# Substitutions in a minibinder against a transcriptional regulator

The target was a transcriptional regulator, or possibly one domain of it: MPDDQRKVFLDNLVSGTAAHLPLAPGIKVSALHAGDRPGLALQVAREALQTGQLQRVLELRCEHALAFDGCFVYLDAQYALVIWHALPASNSALDKILSRMLSLAGLQALDTSSIR

The starting minibinder was: SKRRRVRIAFEAKSEEKALRMLRFLFKQAIDIFGIEIDVDVDSLSIEEVIEEFSKLGFRVYKKDGEYIIEDLEN

All structures and effects on binding described here were inferred from computational predictions, and none was measured.

## The strand pairing and nearby side chains

Candidate 1 changed binder Arg5 to Ala, Arg7 to Tyr and Ile32 to Leu. Arg5, in a loop, had grazed target Leu75, Asp76 and Ala77. Arg7, on the first strand, had paired backbones with target Leu75 and hydrogen-bonded to Tyr79. Ile32, in the first helix, had rested on target Phe72 and Trp84, its backbone bonded to Arg37.

Computed binding was much tighter. Ala5 settled against target Ala77, Tyr7 kept the backbone pairing while lying against Leu75 and Tyr79, and Leu32 retained the old contacts. A repulsion between binder Asp31 and target Asp69 also disappeared. An aromatic ring plausibly suited that largely nonpolar patch, but no substitution was tested alone. This candidate became the parent sequence, the basis for further substitutions and comparisons.

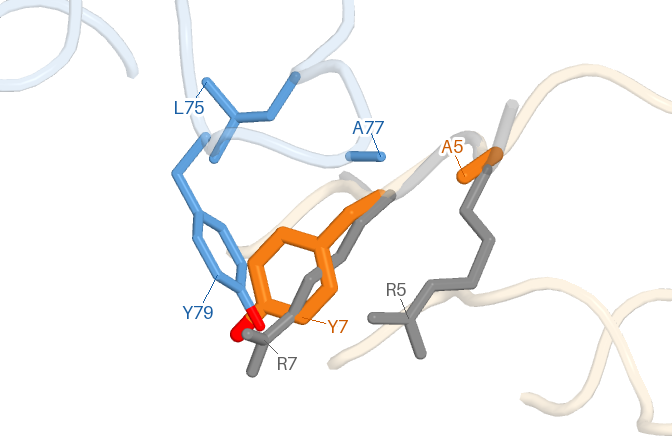
Arg7 to Tyr and Arg5 to Ala, with old side chains gray, new ones orange, and target Leu75, Ala77 and Tyr79 blue. Each close-up shows one of several predicted models, with close polar atoms joined by dashes; the discussion ignores those that don't recur across predictions.

Candidate 2 changed Leu25 to Asp, at a binder helix position that had only brushed target Leu58. Predicted affinity fell sharply. Asp25 was just as marginal a contact, while binder Met21 lost target Cys62. New contacts, including a salt bridge from binder Lys17 to target Glu59, did not compensate. A charge in nonpolar surroundings may have unsettled the helix.

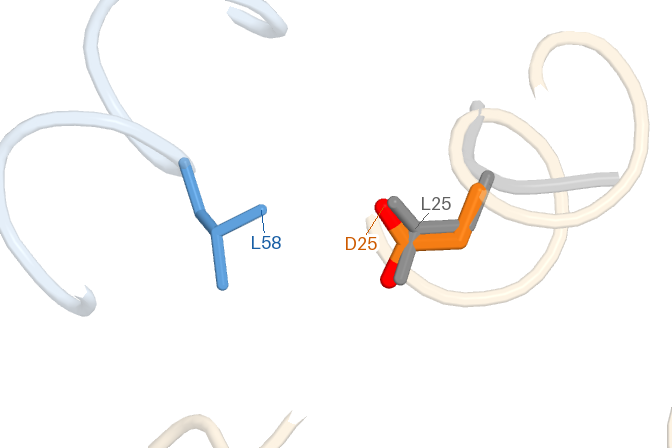
Leu25 to Asp beside target Leu58.

Candidate 3 changed Glu11 to Pro in a binder loop, where the backbone had hydrogen-bonded to target Gln55. The predicted effect on binding was strongly unfavorable. Proline still touched Gln55, but the bond was gone, possibly because proline lacks an amide hydrogen and restricts backbone geometry.

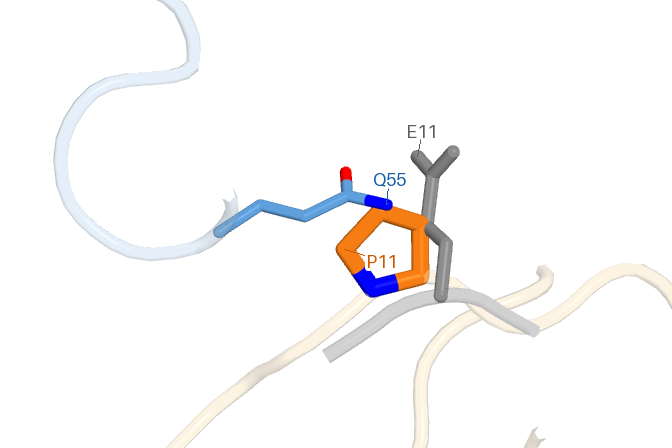
Glu11 to Pro beside target Gln55.

## The helix facing target Phe72

Candidate 4 combined Phe24 to Ile with Gln28 to Tyr. In the parent sequence, Phe24 had leaned on target Arg61 and Cys62, while Gln28 had touched target Phe72 and hydrogen-bonded to the Val73 backbone. The pair was modelled as strongly affinity-lowering. The binder could not be placed reliably, so there were no contacts to show which substitution was responsible.

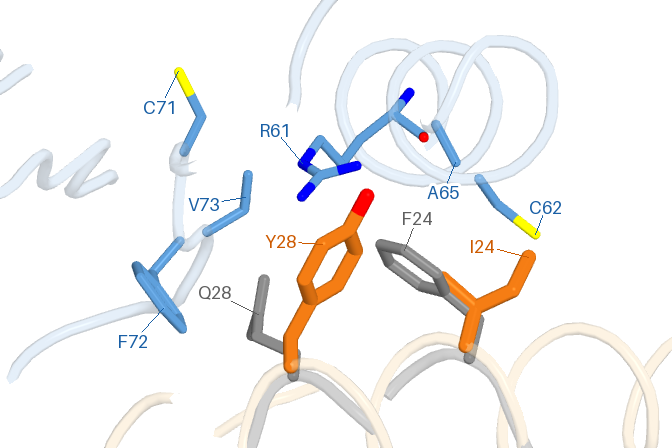
Gln28 to Tyr and Phe24 to Ile, overlaid on the parent's pose near target Arg61, Cys62, Phe72 and Val73.

Candidate 5 changed Gln28 to Met and Asp31 to Trp, replacing two binder helix residues that had touched target Phe72. Relative to the parent sequence, this was expected to be highly detrimental to binding. The placement was again uncertain. Methionine could not have donated glutamine's hydrogen bond, though the bulky tryptophan may also have contributed.

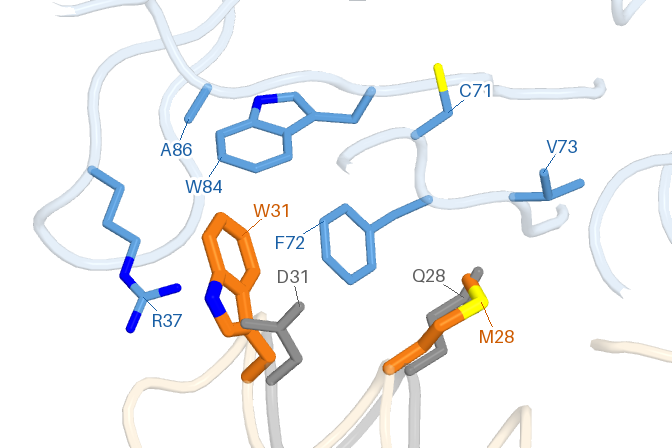
Gln28 to Met and Asp31 to Trp near target Arg37, Phe72, Val73 and Trp84.

Candidate 6 changed only Gln28 to Trp, at the contact with target Phe72 and Val73. Computed binding was much weaker. No dependable arrangement of the complex emerged, but this time a single substitution was responsible. The indole was probably too large for a site so close to the target backbone.

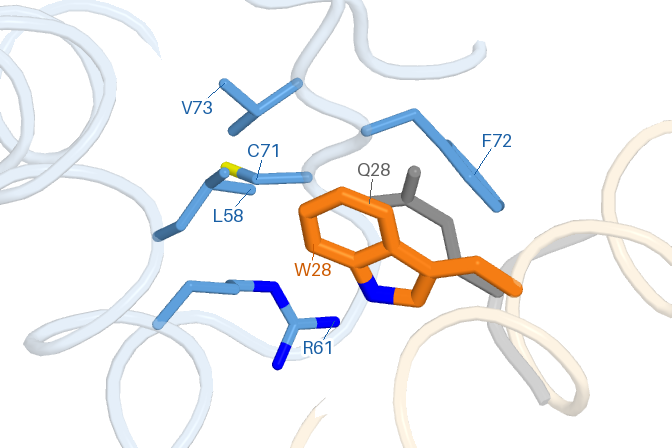
Gln28 to Trp near target Leu58, Arg61, Phe72 and Val73.

Candidate 7 paired Gln28 to Asn with Leu32 to Ile. Both old residues had met target Phe72, with Gln28 also reaching target Val73 and Leu32 reaching Trp84 and Arg37. Predicted affinity dropped steeply, and the binder's position was unresolved. Asparagine's shorter reach and isoleucine's branching near the backbone might both have suited this helix poorly, but their effects could not be separated.

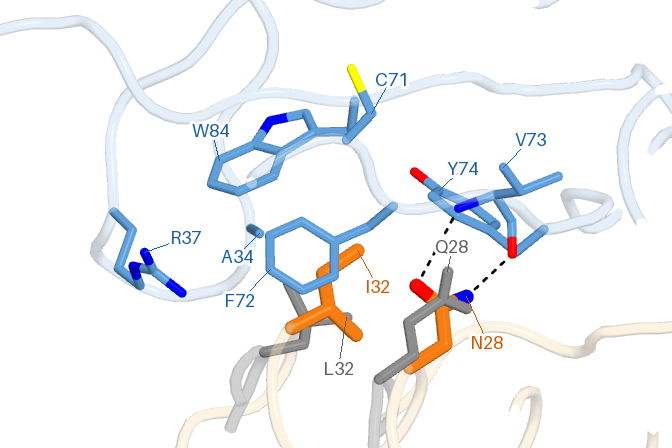
Leu32 to Ile and Gln28 to Asn near target Arg37, Phe72, Val73 and Trp84.

Candidate 8 changed Arg4 to Pro and Gln28 to Ser. Arg4, in the binder's opening loop, had made no lasting target contact, whereas Gln28 had bonded to target Val73. The predicted verdict on binding was favorable, and this became the parent sequence. Pro4 lay against target Tyr74, although Ala5 slipped off Ala77. Ser28 lost the hydrogen bond and scarcely reached target Phe72. The proline may have supplied the gain while the small serine was merely tolerated, though this pair alone could not establish that.

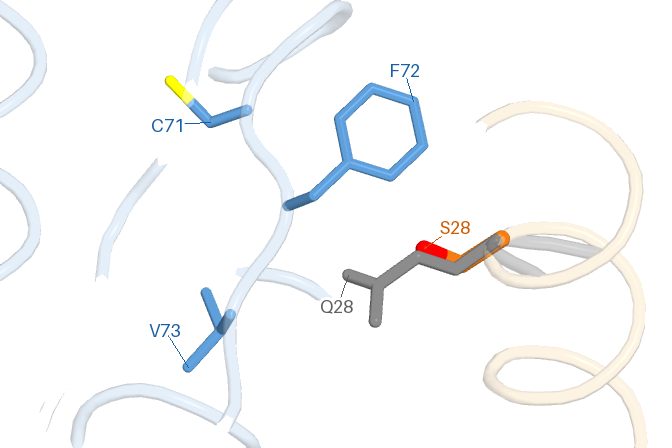
Gln28 to Ser beside target Cys71, Phe72 and Val73.

Candidate 9 combined Phe24 to Ile with Asp31 to Phe. Phe24 had covered target Arg61 and Cys62, and Asp31 had touched target Phe72 while its backbone bonded to Arg37. The variant was modelled as strongly affinity-lowering. Ile24 kept the same partners, and Phe31 met target Arg37, Phe72 and Trp84 without the backbone bond. Binder Val6 lost target Tyr74 and binder Ile8 lost target Leu58, while contacts appeared elsewhere, suggesting that the binder had shifted into a poorer fit.

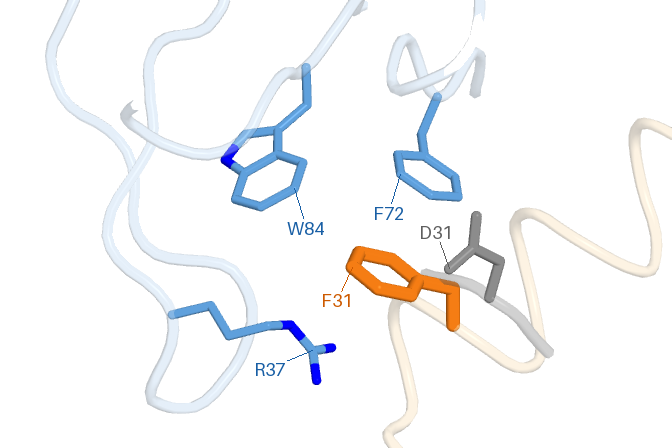
Asp31 to Phe near target Arg37, Phe72 and Trp84.

## The opening loop and the helix near target Trp84

Candidate 10 changed Ala5 to Lys, Tyr7 to Trp and Leu32 to Lys. Ala5 had skimmed target Tyr74 through Ala77, Tyr7 had lain against target Leu75 and Tyr79, and Leu32 against Phe72 and Trp84. The set was expected to harm binding severely. Lys5 made little contact, and Trp7 kept the backbone pairing but moved onto target Tyr74, which binder Val6 lost. Lys32 added target Ala34 and a hydrogen bond to Tyr74. Disturbed strand packing or a partly buried charge could have outweighed those additions.

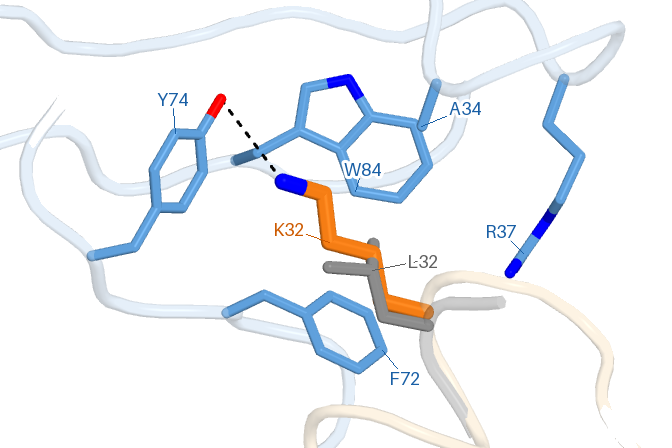
Leu32 to Lys among target Ala34, Arg37, Phe72, Tyr74 and Trp84.

Candidate 11 changed Ala5 to Val, Asp31 to Arg and Leu32 to Gln. Ala5 had been peripheral, while the other two had touched target Phe72 and bonded through their backbones to Arg37. Computed binding was weaker. Val5 reached target Ala77, Arg31 formed a salt bridge with target Asp69, and Gln32 kept leucine's partners and added target Ala34. These contacts did not explain the loss, though placing a polar amide against aromatic rings may have been costly.

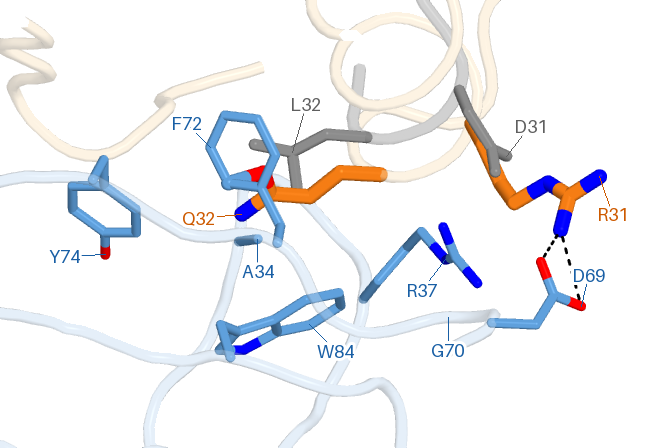
Leu32 to Gln and Asp31 to Arg near target Arg37, Asp69, Phe72 and Trp84.

Candidate 12 changed Asp31 to Phe and Leu32 to Trp, over the same target patch of Arg37, Phe72 and Trp84. Predicted affinity went down. Phe31 lost the backbone bond and only grazed Arg37, while Trp32 kept Phe72 but lost Trp84. Two large rings apparently fitted less well than the smaller pair.

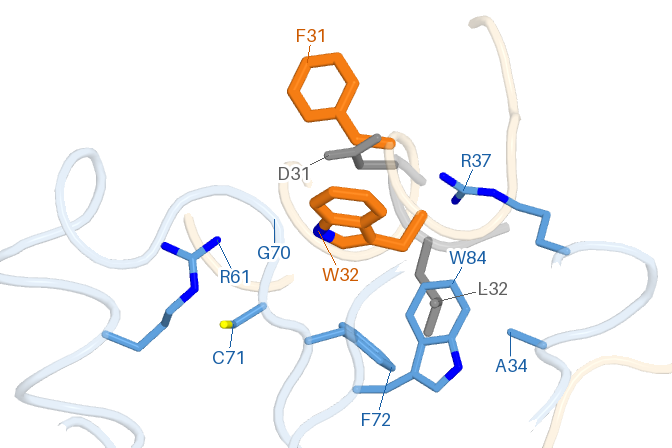
Leu32 to Trp and Asp31 to Phe near target Arg37, Phe72 and Trp84.

Candidate 13 changed Val6 to Tyr, at a binder loop position resting on target Tyr74. The predicted effect on binding was favorable, and the substitution joined the parent sequence. Tyr6 kept that contact, binder Ala5 regained target Ala77, and binder Leu32 now reached Tyr74 too. The broader ring probably helped loop and helix close around this target tyrosine.

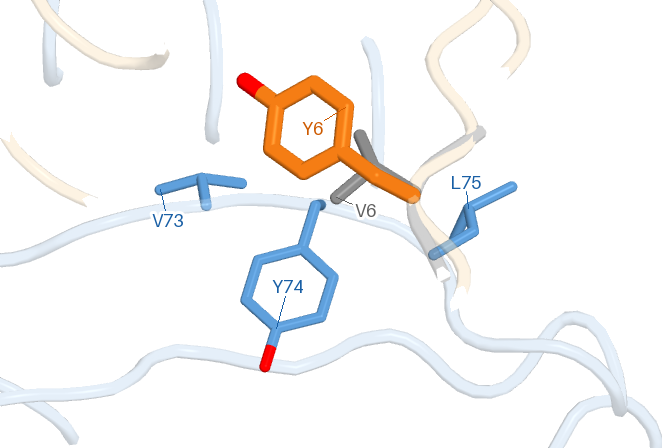
Val6 to Tyr beside target Val73, Tyr74 and Leu75.

## Positions around the target helix

Candidate 14 changed Ala9 to Ile on the binder strand, where alanine had hardly reached target Leu54 and Leu58. It was modelled as affinity-preserving and was not carried forward. Isoleucine engaged those leucines no more closely, so its extra hydrophobic surface seemingly went unused.

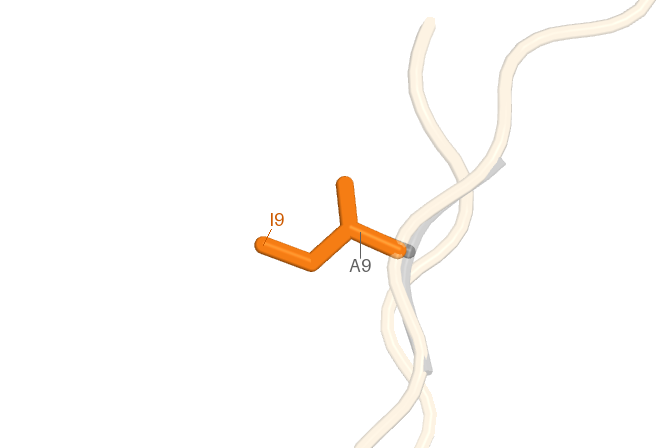
Ala9 to Ile, with no target residue close enough to be drawn.

Candidate 15 changed Ser28 to Glu, replacing a faint contact with target Phe72. This was expected to be about neutral for binding, and the parent sequence stayed. Glu28 rested on Phe72 and formed a salt bridge with target Arg61, while binder Met21 lost target Glu59. The cost of stripping water from the carboxylate may have cancelled the gains.

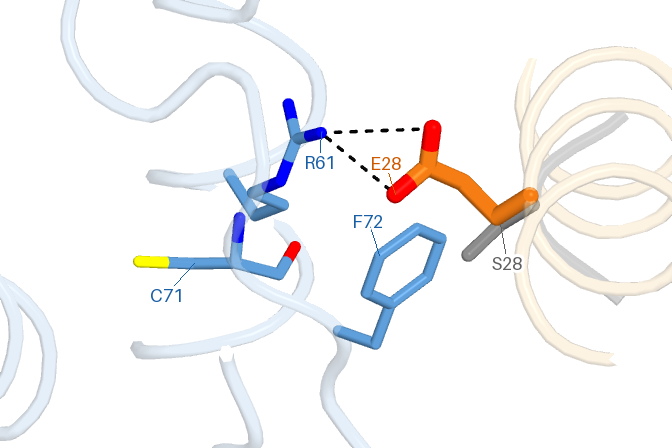
Ser28 to Glu near target Arg61, Cys71 and Phe72.

Candidate 16 changed Phe10 to Arg on the binder strand, where the ring had lightly touched target Gln55 and Leu58. Computed binding was far weaker, with no trustworthy placement of the binder. Such slight contacts did not explain the drop; the phenylalanine may instead have supported the binder's own fold.

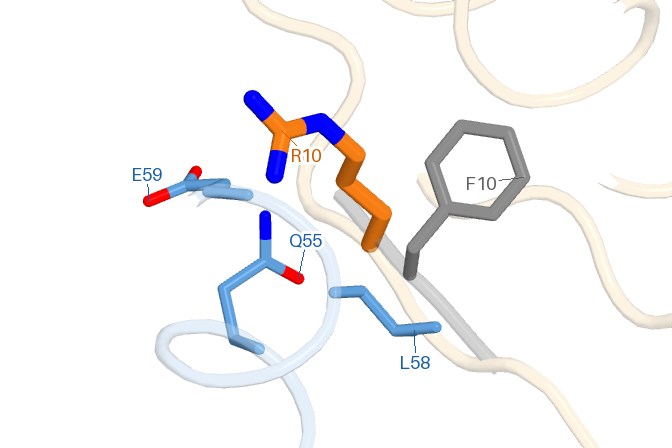
Phe10 to Arg, overlaid on the parent's pose near target Gln55, Leu58 and Glu59.

Candidate 17 changed Ser28 to Gln, where serine had just brushed target Phe72. Predicted affinity went up, and the substitution was kept. Gln28 lay against target Phe72 and Val73 and restored the hydrogen bond to the Val73 backbone. Glutamine seemed to combine the necessary reach with a donor group that glutamate lacked. This also suggested that Pro4 had driven the gain in candidate 8.

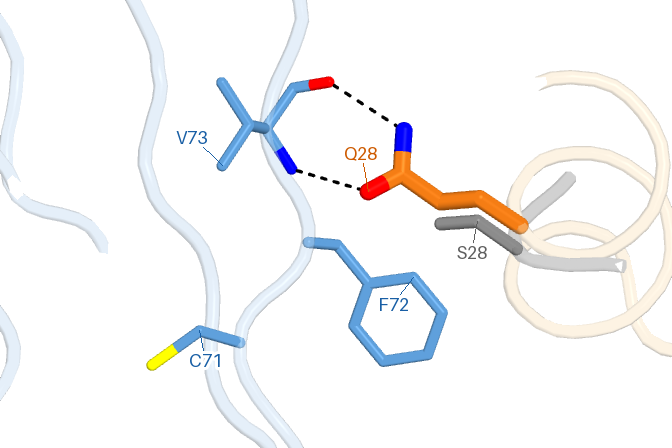
Ser28 to Gln beside target Cys71, Phe72 and Val73.

## The whole interface

Candidate 17 was the best design overall, with far better predicted binding than the start. It carried Arg4 to Pro, Arg5 to Ala, Val6 to Tyr, Arg7 to Tyr and Ile32 to Leu.

Its sequence was: SKRPAYYIAFEAKSEEKALRMLRFLFKQAIDLFGIEIDVDVDSLSIEEVIEEFSKLGFRVYKKDGEYIIEDLEN

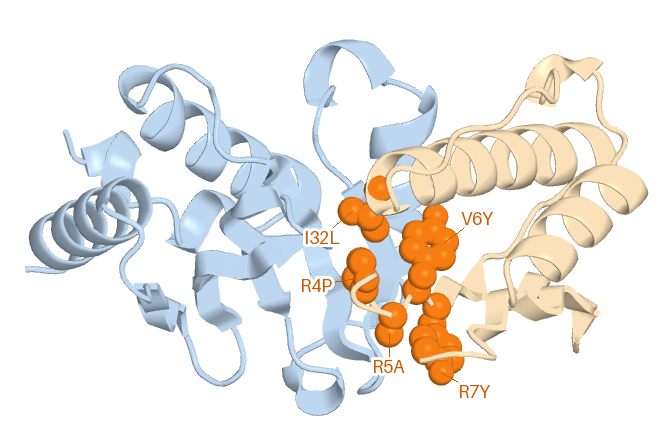
The final complex, with the target pale blue, the binder pale orange and side chains that differ from the start as orange spheres.

The predictions favored a binder strand paired with the backbone of target Leu75 and supported by uncharged side chains. Binder Tyr6 met target Tyr74, Tyr7 covered target Leu75 and Tyr79, and Ile8, never varied, met target Leu58 and Tyr74. Proline and alanine suited binder positions 4 and 5, and position 11 appeared to need a backbone free to bond to target Gln55.

On the binder helix, they favored glutamine at 28 to reach the backbone of target Val73, and a medium-sized aliphatic leucine at 32 against target Phe72, Tyr74 and Trp84. Binder Met21 and Phe24 covered the target helix around Cys62, and the backbones of Asp31 and Leu32 held target Arg37. Keeping Phe24 and Asp31 looked safest, although both were replaced only in combinations.

The predictions argued against proline at binder position 11, large rings at 28, and combinations placing bulky aromatics at 31 or 32 or polar side chains at 32. They also disfavored charges in place of binder Phe10 and Leu25, however little those residues touched the target. None of the candidates that added a salt bridge improved predicted binding, so close nonpolar fit and backbone hydrogen bonds appeared the better priorities.